Side-chain replacements in a minibinder for a cyclophilin-like protein

How can a helical binder grip a surface of strands and loops where charged groups, aromatic rings and exposed backbone lie close together? It has to cover nonpolar surface while giving new partners to the polar groups it takes out of water. Here that surface belongs to a cyclophilin-like domain-containing protein from a Myxococcales bacterium. All structures and binding outcomes below are computed predictions, not measurements.

Target sequence: MRSIRARRHSGFAVATLLSLGVAWAGPPATVQSSAGPTPKEQTVTRIHLIAGAQTFTAVLDDTRAARDFARLLPLDLTLSDYAGTEKVADLPRRLSTEGAPAAYAAAAGDLTYYAPWGNLAVFYKPFRSASGLVRLGHIQGGHVASLEGRVRVERVAAPR

Starting minibinder, 90 residues: MTLEELLAELEKLAPKMLDPEKAQNKARMHRKNYEKMKRRKRKFERAKARGELSDEEVAELEAEFEQTEKWWKIAKEVFLAELQAELAAQ

Each step makes one replacement in the binder and compares the result with the parent sequence, the best design so far.

Q: The starting design has no reliable pose, so its contacts are unknown, including those of K26 on helix 2. Is K26→L predicted to lose or gain affinity?

A: It loses predicted affinity and is dropped. The variant cannot be placed reliably either, so no contact explains the loss.

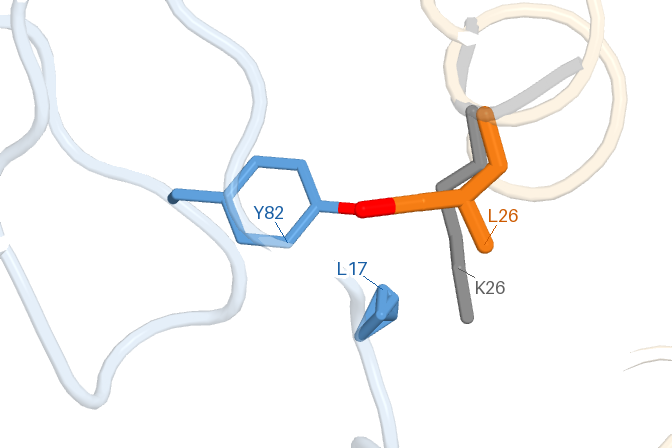
K26→L near target L17 and Y82, with the old binder laid onto the new pose, the old side chain gray, the new one orange and target residues blue. These views use one predicted model apiece and draw its polar contacts as dashes; the discussion ignores those that don't recur across predictions.

Q: Claim: E82→I, which removes a negative charge from helix 3, makes a better predicted binder. Agree or disagree?

A: Disagree; it is predicted to bind worse. The pose remains uncertain, and E82 stays.

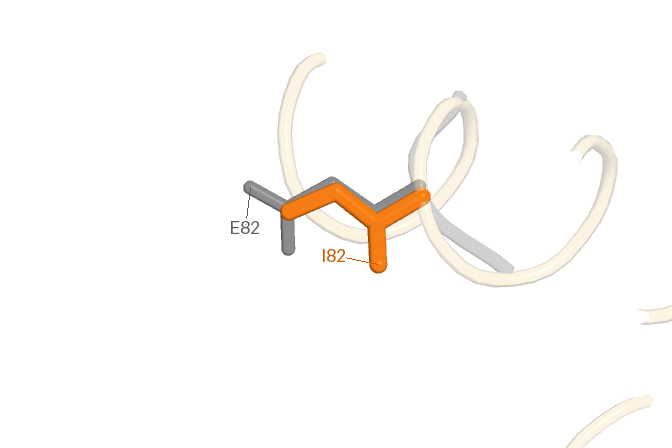
E82→I, with the old binder laid onto the new pose and no target residue close enough to draw.

Q: Say whether K32→V, on helix 2, hurts or helps modelled binding.

A: It hurts, so K32 stays. Valine suits helices poorly, which may contribute, but there is no dependable pose to inspect.

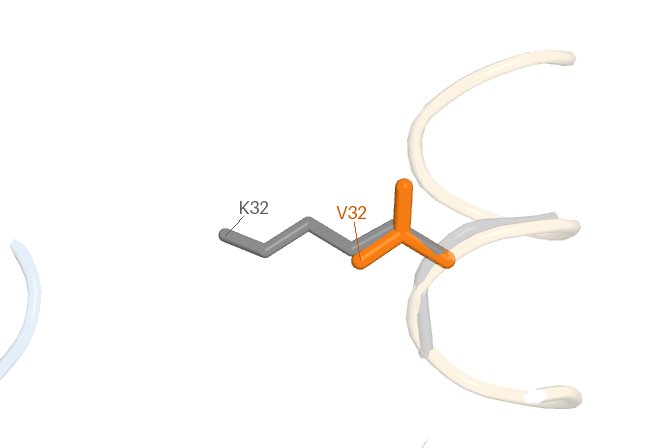
K32→V, with the old binder overlaid on the new pose and no target residue in drawing range.

Q: In the model, does K76→V, on helix 3, tighten or loosen the complex?

A: It loosens the modelled complex and is set aside. With the binder's placement unresolved, the cause is unclear.

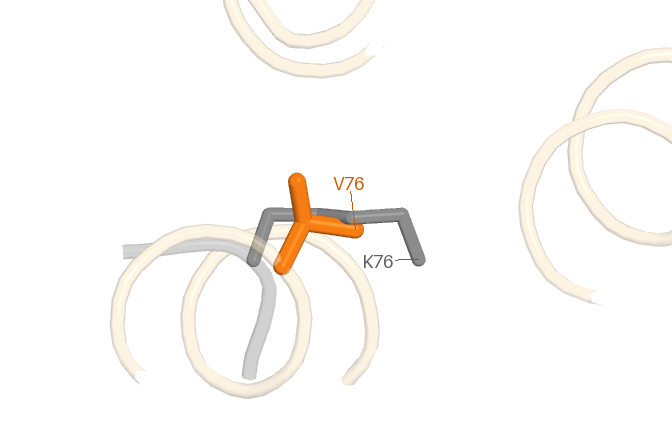
K76→V, with the old binder superposed on the new pose and no target residue near enough to show.

Q: Could you tell me whether K26→Y, which puts an aromatic ring on helix 2, loses or gains predicted affinity?

A: It loses predicted affinity, again without a trustworthy pose. Like leucine, tyrosine may lack something that lysine's charge or flexibility supplies. K26 stays.

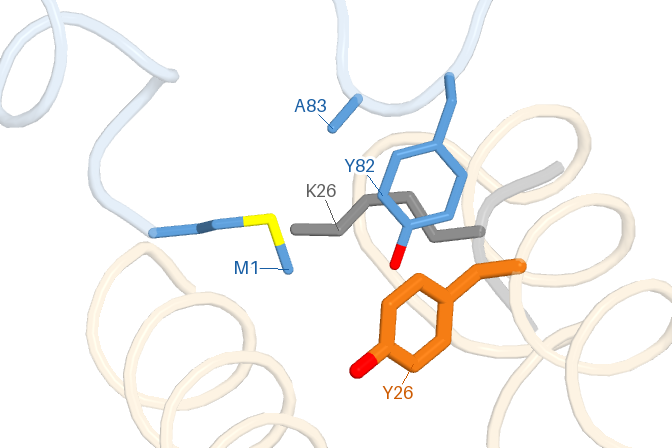
K26→Y with target M1, Y82 and A83.

Q: Claim: W71→L, which shrinks a nonpolar side chain on helix 3, improves predicted binding. Agree or disagree?

A: Disagree; predicted binding is worse, and W71 stays. Leucine offers less packing surface, though the uncertain pose leaves that explanation a guess.

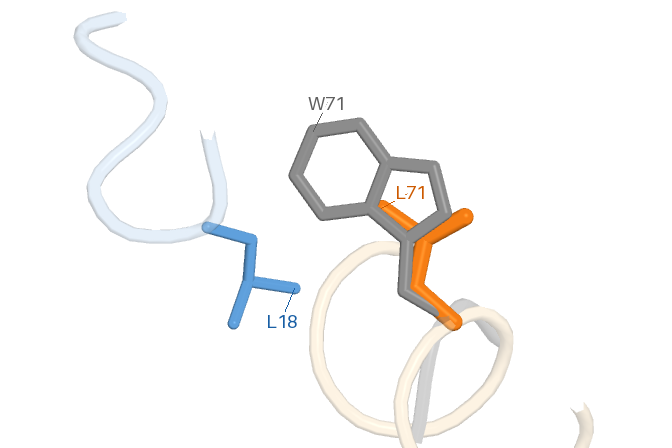
W71→L near target L18, with the old binder laid onto the new pose.

Q: Binder N33, on helix 2, likewise has no known contacts. Say whether N33→H hurts or helps predicted binding.

A: It helps greatly in the model, and H33 enters the parent sequence. The binder now has a credible pose, with H33 resting against target W117. The imidazole ring probably meets that flat indole better than a small amide can.

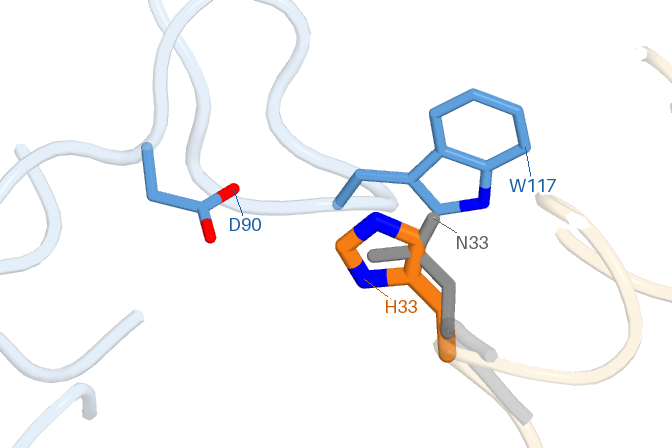
N33→H with target D90 and W117, the old binder overlaid on the new pose.

Q: Binder V78, on helix 3, only grazes target R128. Does V78→F tighten or loosen the modelled complex?

A: Neither; predicted binding is about the same, so V78 stays. Phenylalanine lies against R128 and the pose moves, but the added contact apparently brings no net benefit.

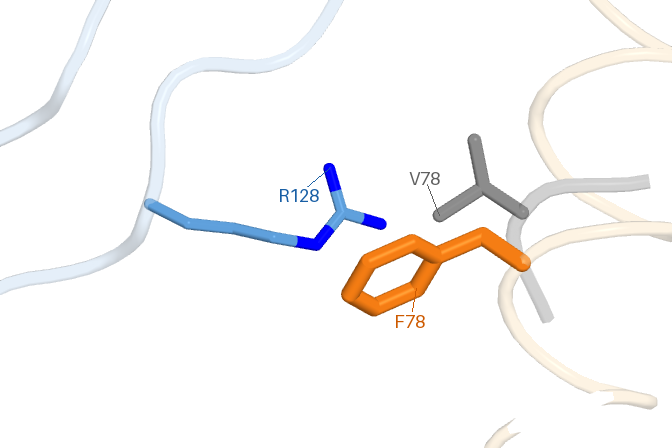
V78→F beside target R128.

Q: Binder N25, on helix 2, just brushes target D81 and Y82. Does N25→Q lose or gain predicted affinity?

A: It gains predicted affinity and is carried forward. In an adjusted pose, Q25 hydrogen-bonds to the backbone of target D81 and A83 and leans on Y82. One extra methylene probably brings the amide within reach of that backbone.

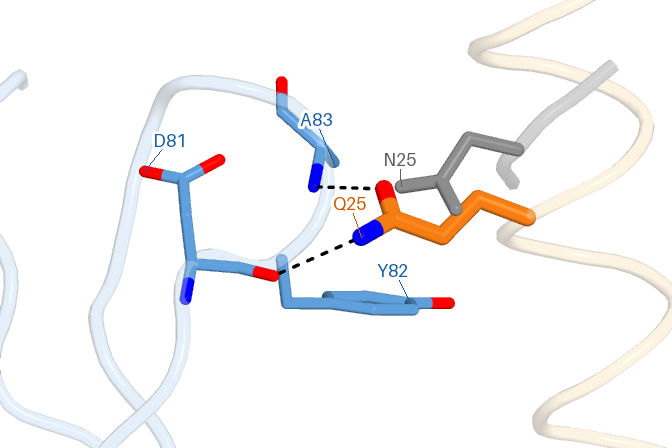
N25→Q with target D81, Y82 and A83.

Q: Binder E64, on helix 3, lies against target R94 and forms a salt bridge with it. Claim: E64→D makes a better predicted binder. Agree or disagree?

A: Disagree; it is about equal in the model, and E64 stays. The shorter aspartate hardly reaches R94, which suggests that this salt bridge adds little overall.

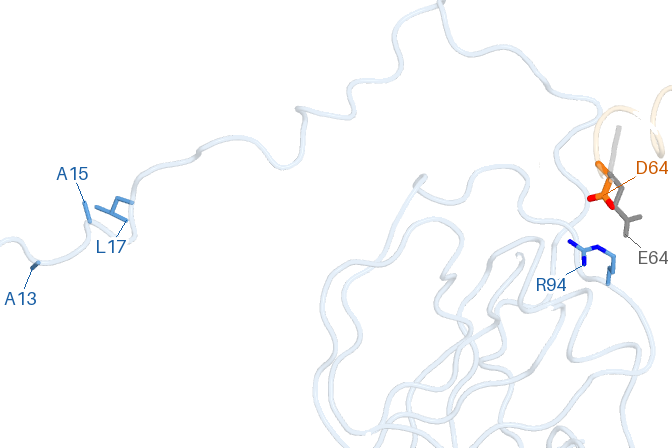
E64→D with target A13, A15, L17 and R94.

Q: Binder K36, on helix 2, makes a salt bridge with target D90. Say whether K36→W hurts or helps predicted binding.

A: It hurts predicted binding badly and is dropped. The pose changes, and tryptophan finds no lasting partner on the target. Both the lost charge pairing and the added bulk may matter.

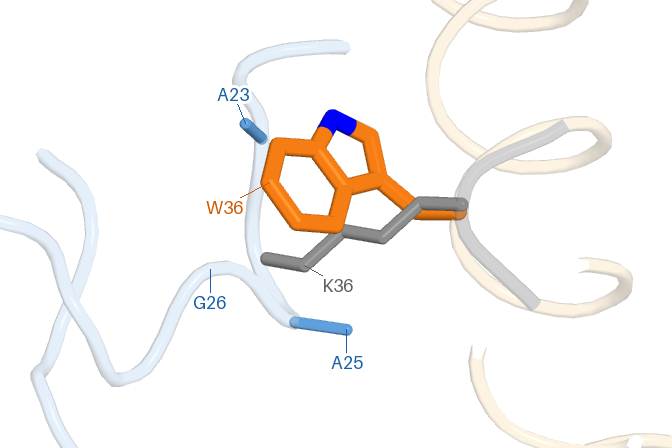
K36→W with target A23, A25 and G26, the old binder laid onto the new pose.

Q: Binder W72, on helix 3, touches target P116 and W117 and hydrogen-bonds to the P116 backbone. In the model, does W72→Q tighten or loosen the complex?

A: It tightens the modelled complex, and Q72 joins the parent sequence. Glutamine keeps the hydrogen bond and the packing at P116 but gives up W117, and the binder repositions. A slimmer donor may let neighbouring side chains settle better.

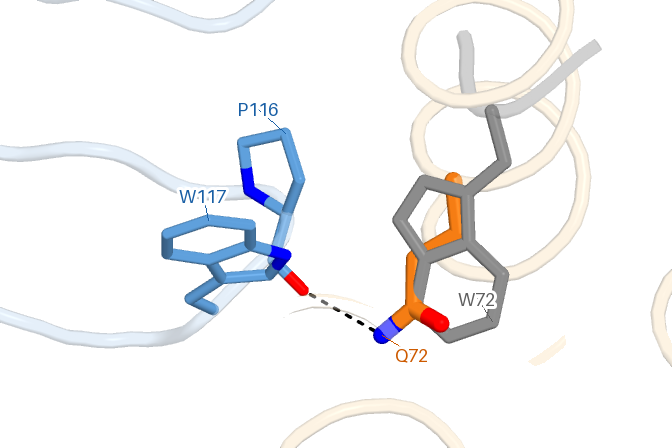
W72→Q with target P116 and W117.

Q: In the current parent sequence, K26 lies across target Y82 and A83. Could you tell me whether K26→L loses or gains predicted affinity in this setting?

A: It loses a great deal of predicted affinity, so K26 stays. Leucine keeps only Y82, and the binder moves. Binder I74 now meets target S131, but W71 leaves it, H33 loses its hydrogen bond to the target's W117 backbone, and E64 loses its salt bridge with target R94. Lysine's long, flexible chain seems to help keep the whole interface aligned.

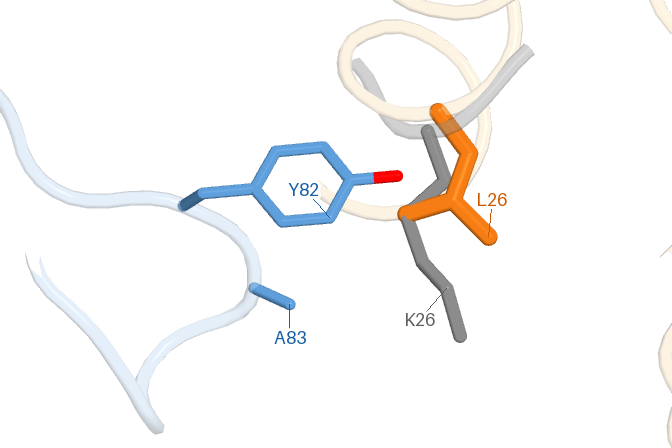
K26→L with target Y82 and A83.

Q: Binder W71 covers target A115, P116, S131 and G132. Claim: W71→D makes a better predicted binder. Agree or disagree?

A: Disagree; it is predicted to bind far worse, and W71 stays. The variant has no reliable pose. Since leucine also falls short here, these loops probably favor a broad ring, for which a small, charged side chain is a poor substitute.

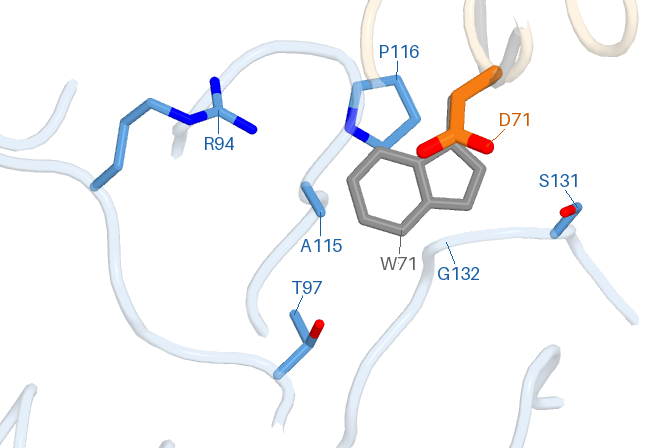
W71→D laid onto the earlier design's pose, with target R94, T97, A115, P116, S131 and G132.

Q: Binder Q25 hydrogen-bonds to the backbone of target D81 and A83 and rests on Y82. Say whether Q25→R hurts or helps modelled binding.

A: It hurts severely in the model, and Q25 stays. The pose alters, the hydrogen bonds vanish and arginine merely skims Y82. The site seems to need an amide at a particular reach: asparagine is too short, while arginine is longer and its side chain cannot accept hydrogen bonds.

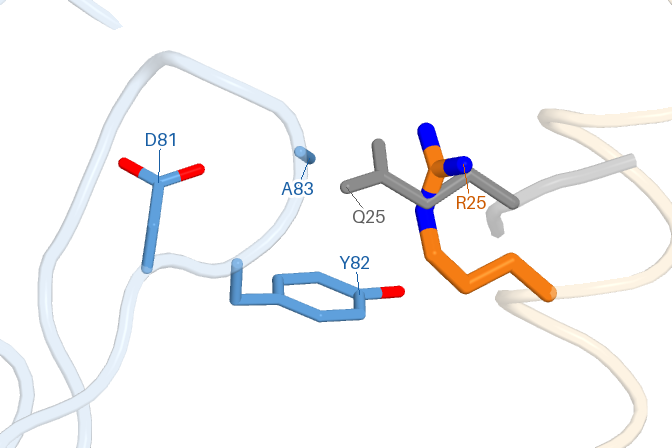
Q25→R with target D81, Y82 and A83.

The best design overall carries N33→H, N25→Q and W72→Q. It has a confidently modelled interface and is predicted to bind far better than the start.

Final sequence: MTLEELLAELEKLAPKMLDPEKAQQKARMHRKHYEKMKRRKRKFERAKARGELSDEEVAELEAEFEQTEKWQKIAKEVFLAELQAELAAQ

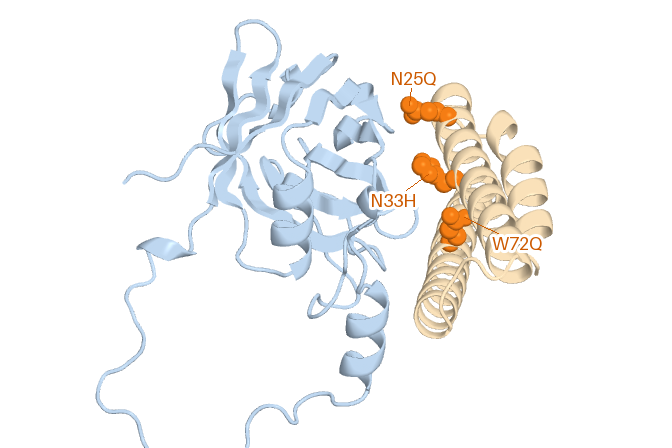
The whole final complex, with the target pale blue, the binder pale orange and the side chains that differ from the start as orange spheres.

What does this target want from a binder? On helix 2, the predictions favor glutamine at 25 to reach the target's D81 and A83 backbone, lysine at 26 across Y82 and A83, and histidine at 33 to pack against W117 and hydrogen-bond to its backbone. Binder K22, M29 and H30 add packing nearby, though none is tested. On helix 3, the predictions favor tryptophan at 71 over the target's P116 and S131 loops, with a slim hydrogen-bond donor such as glutamine at 72.

Charge pairs complete the modelled interface: binder K32 with target D90, E64 with target R94, and E82 with target R128. Lysine is also favored over tryptophan at 36, although K32 is the partner of D90 in the final pose. The predictions argue against shrinking or charging position 71, putting leucine or tyrosine at 26, and putting arginine at 25. Extra bulk is no dependable gain, as positions 36, 72 and 78 show; the favored side chains are those whose length and chemistry match the surface opposite.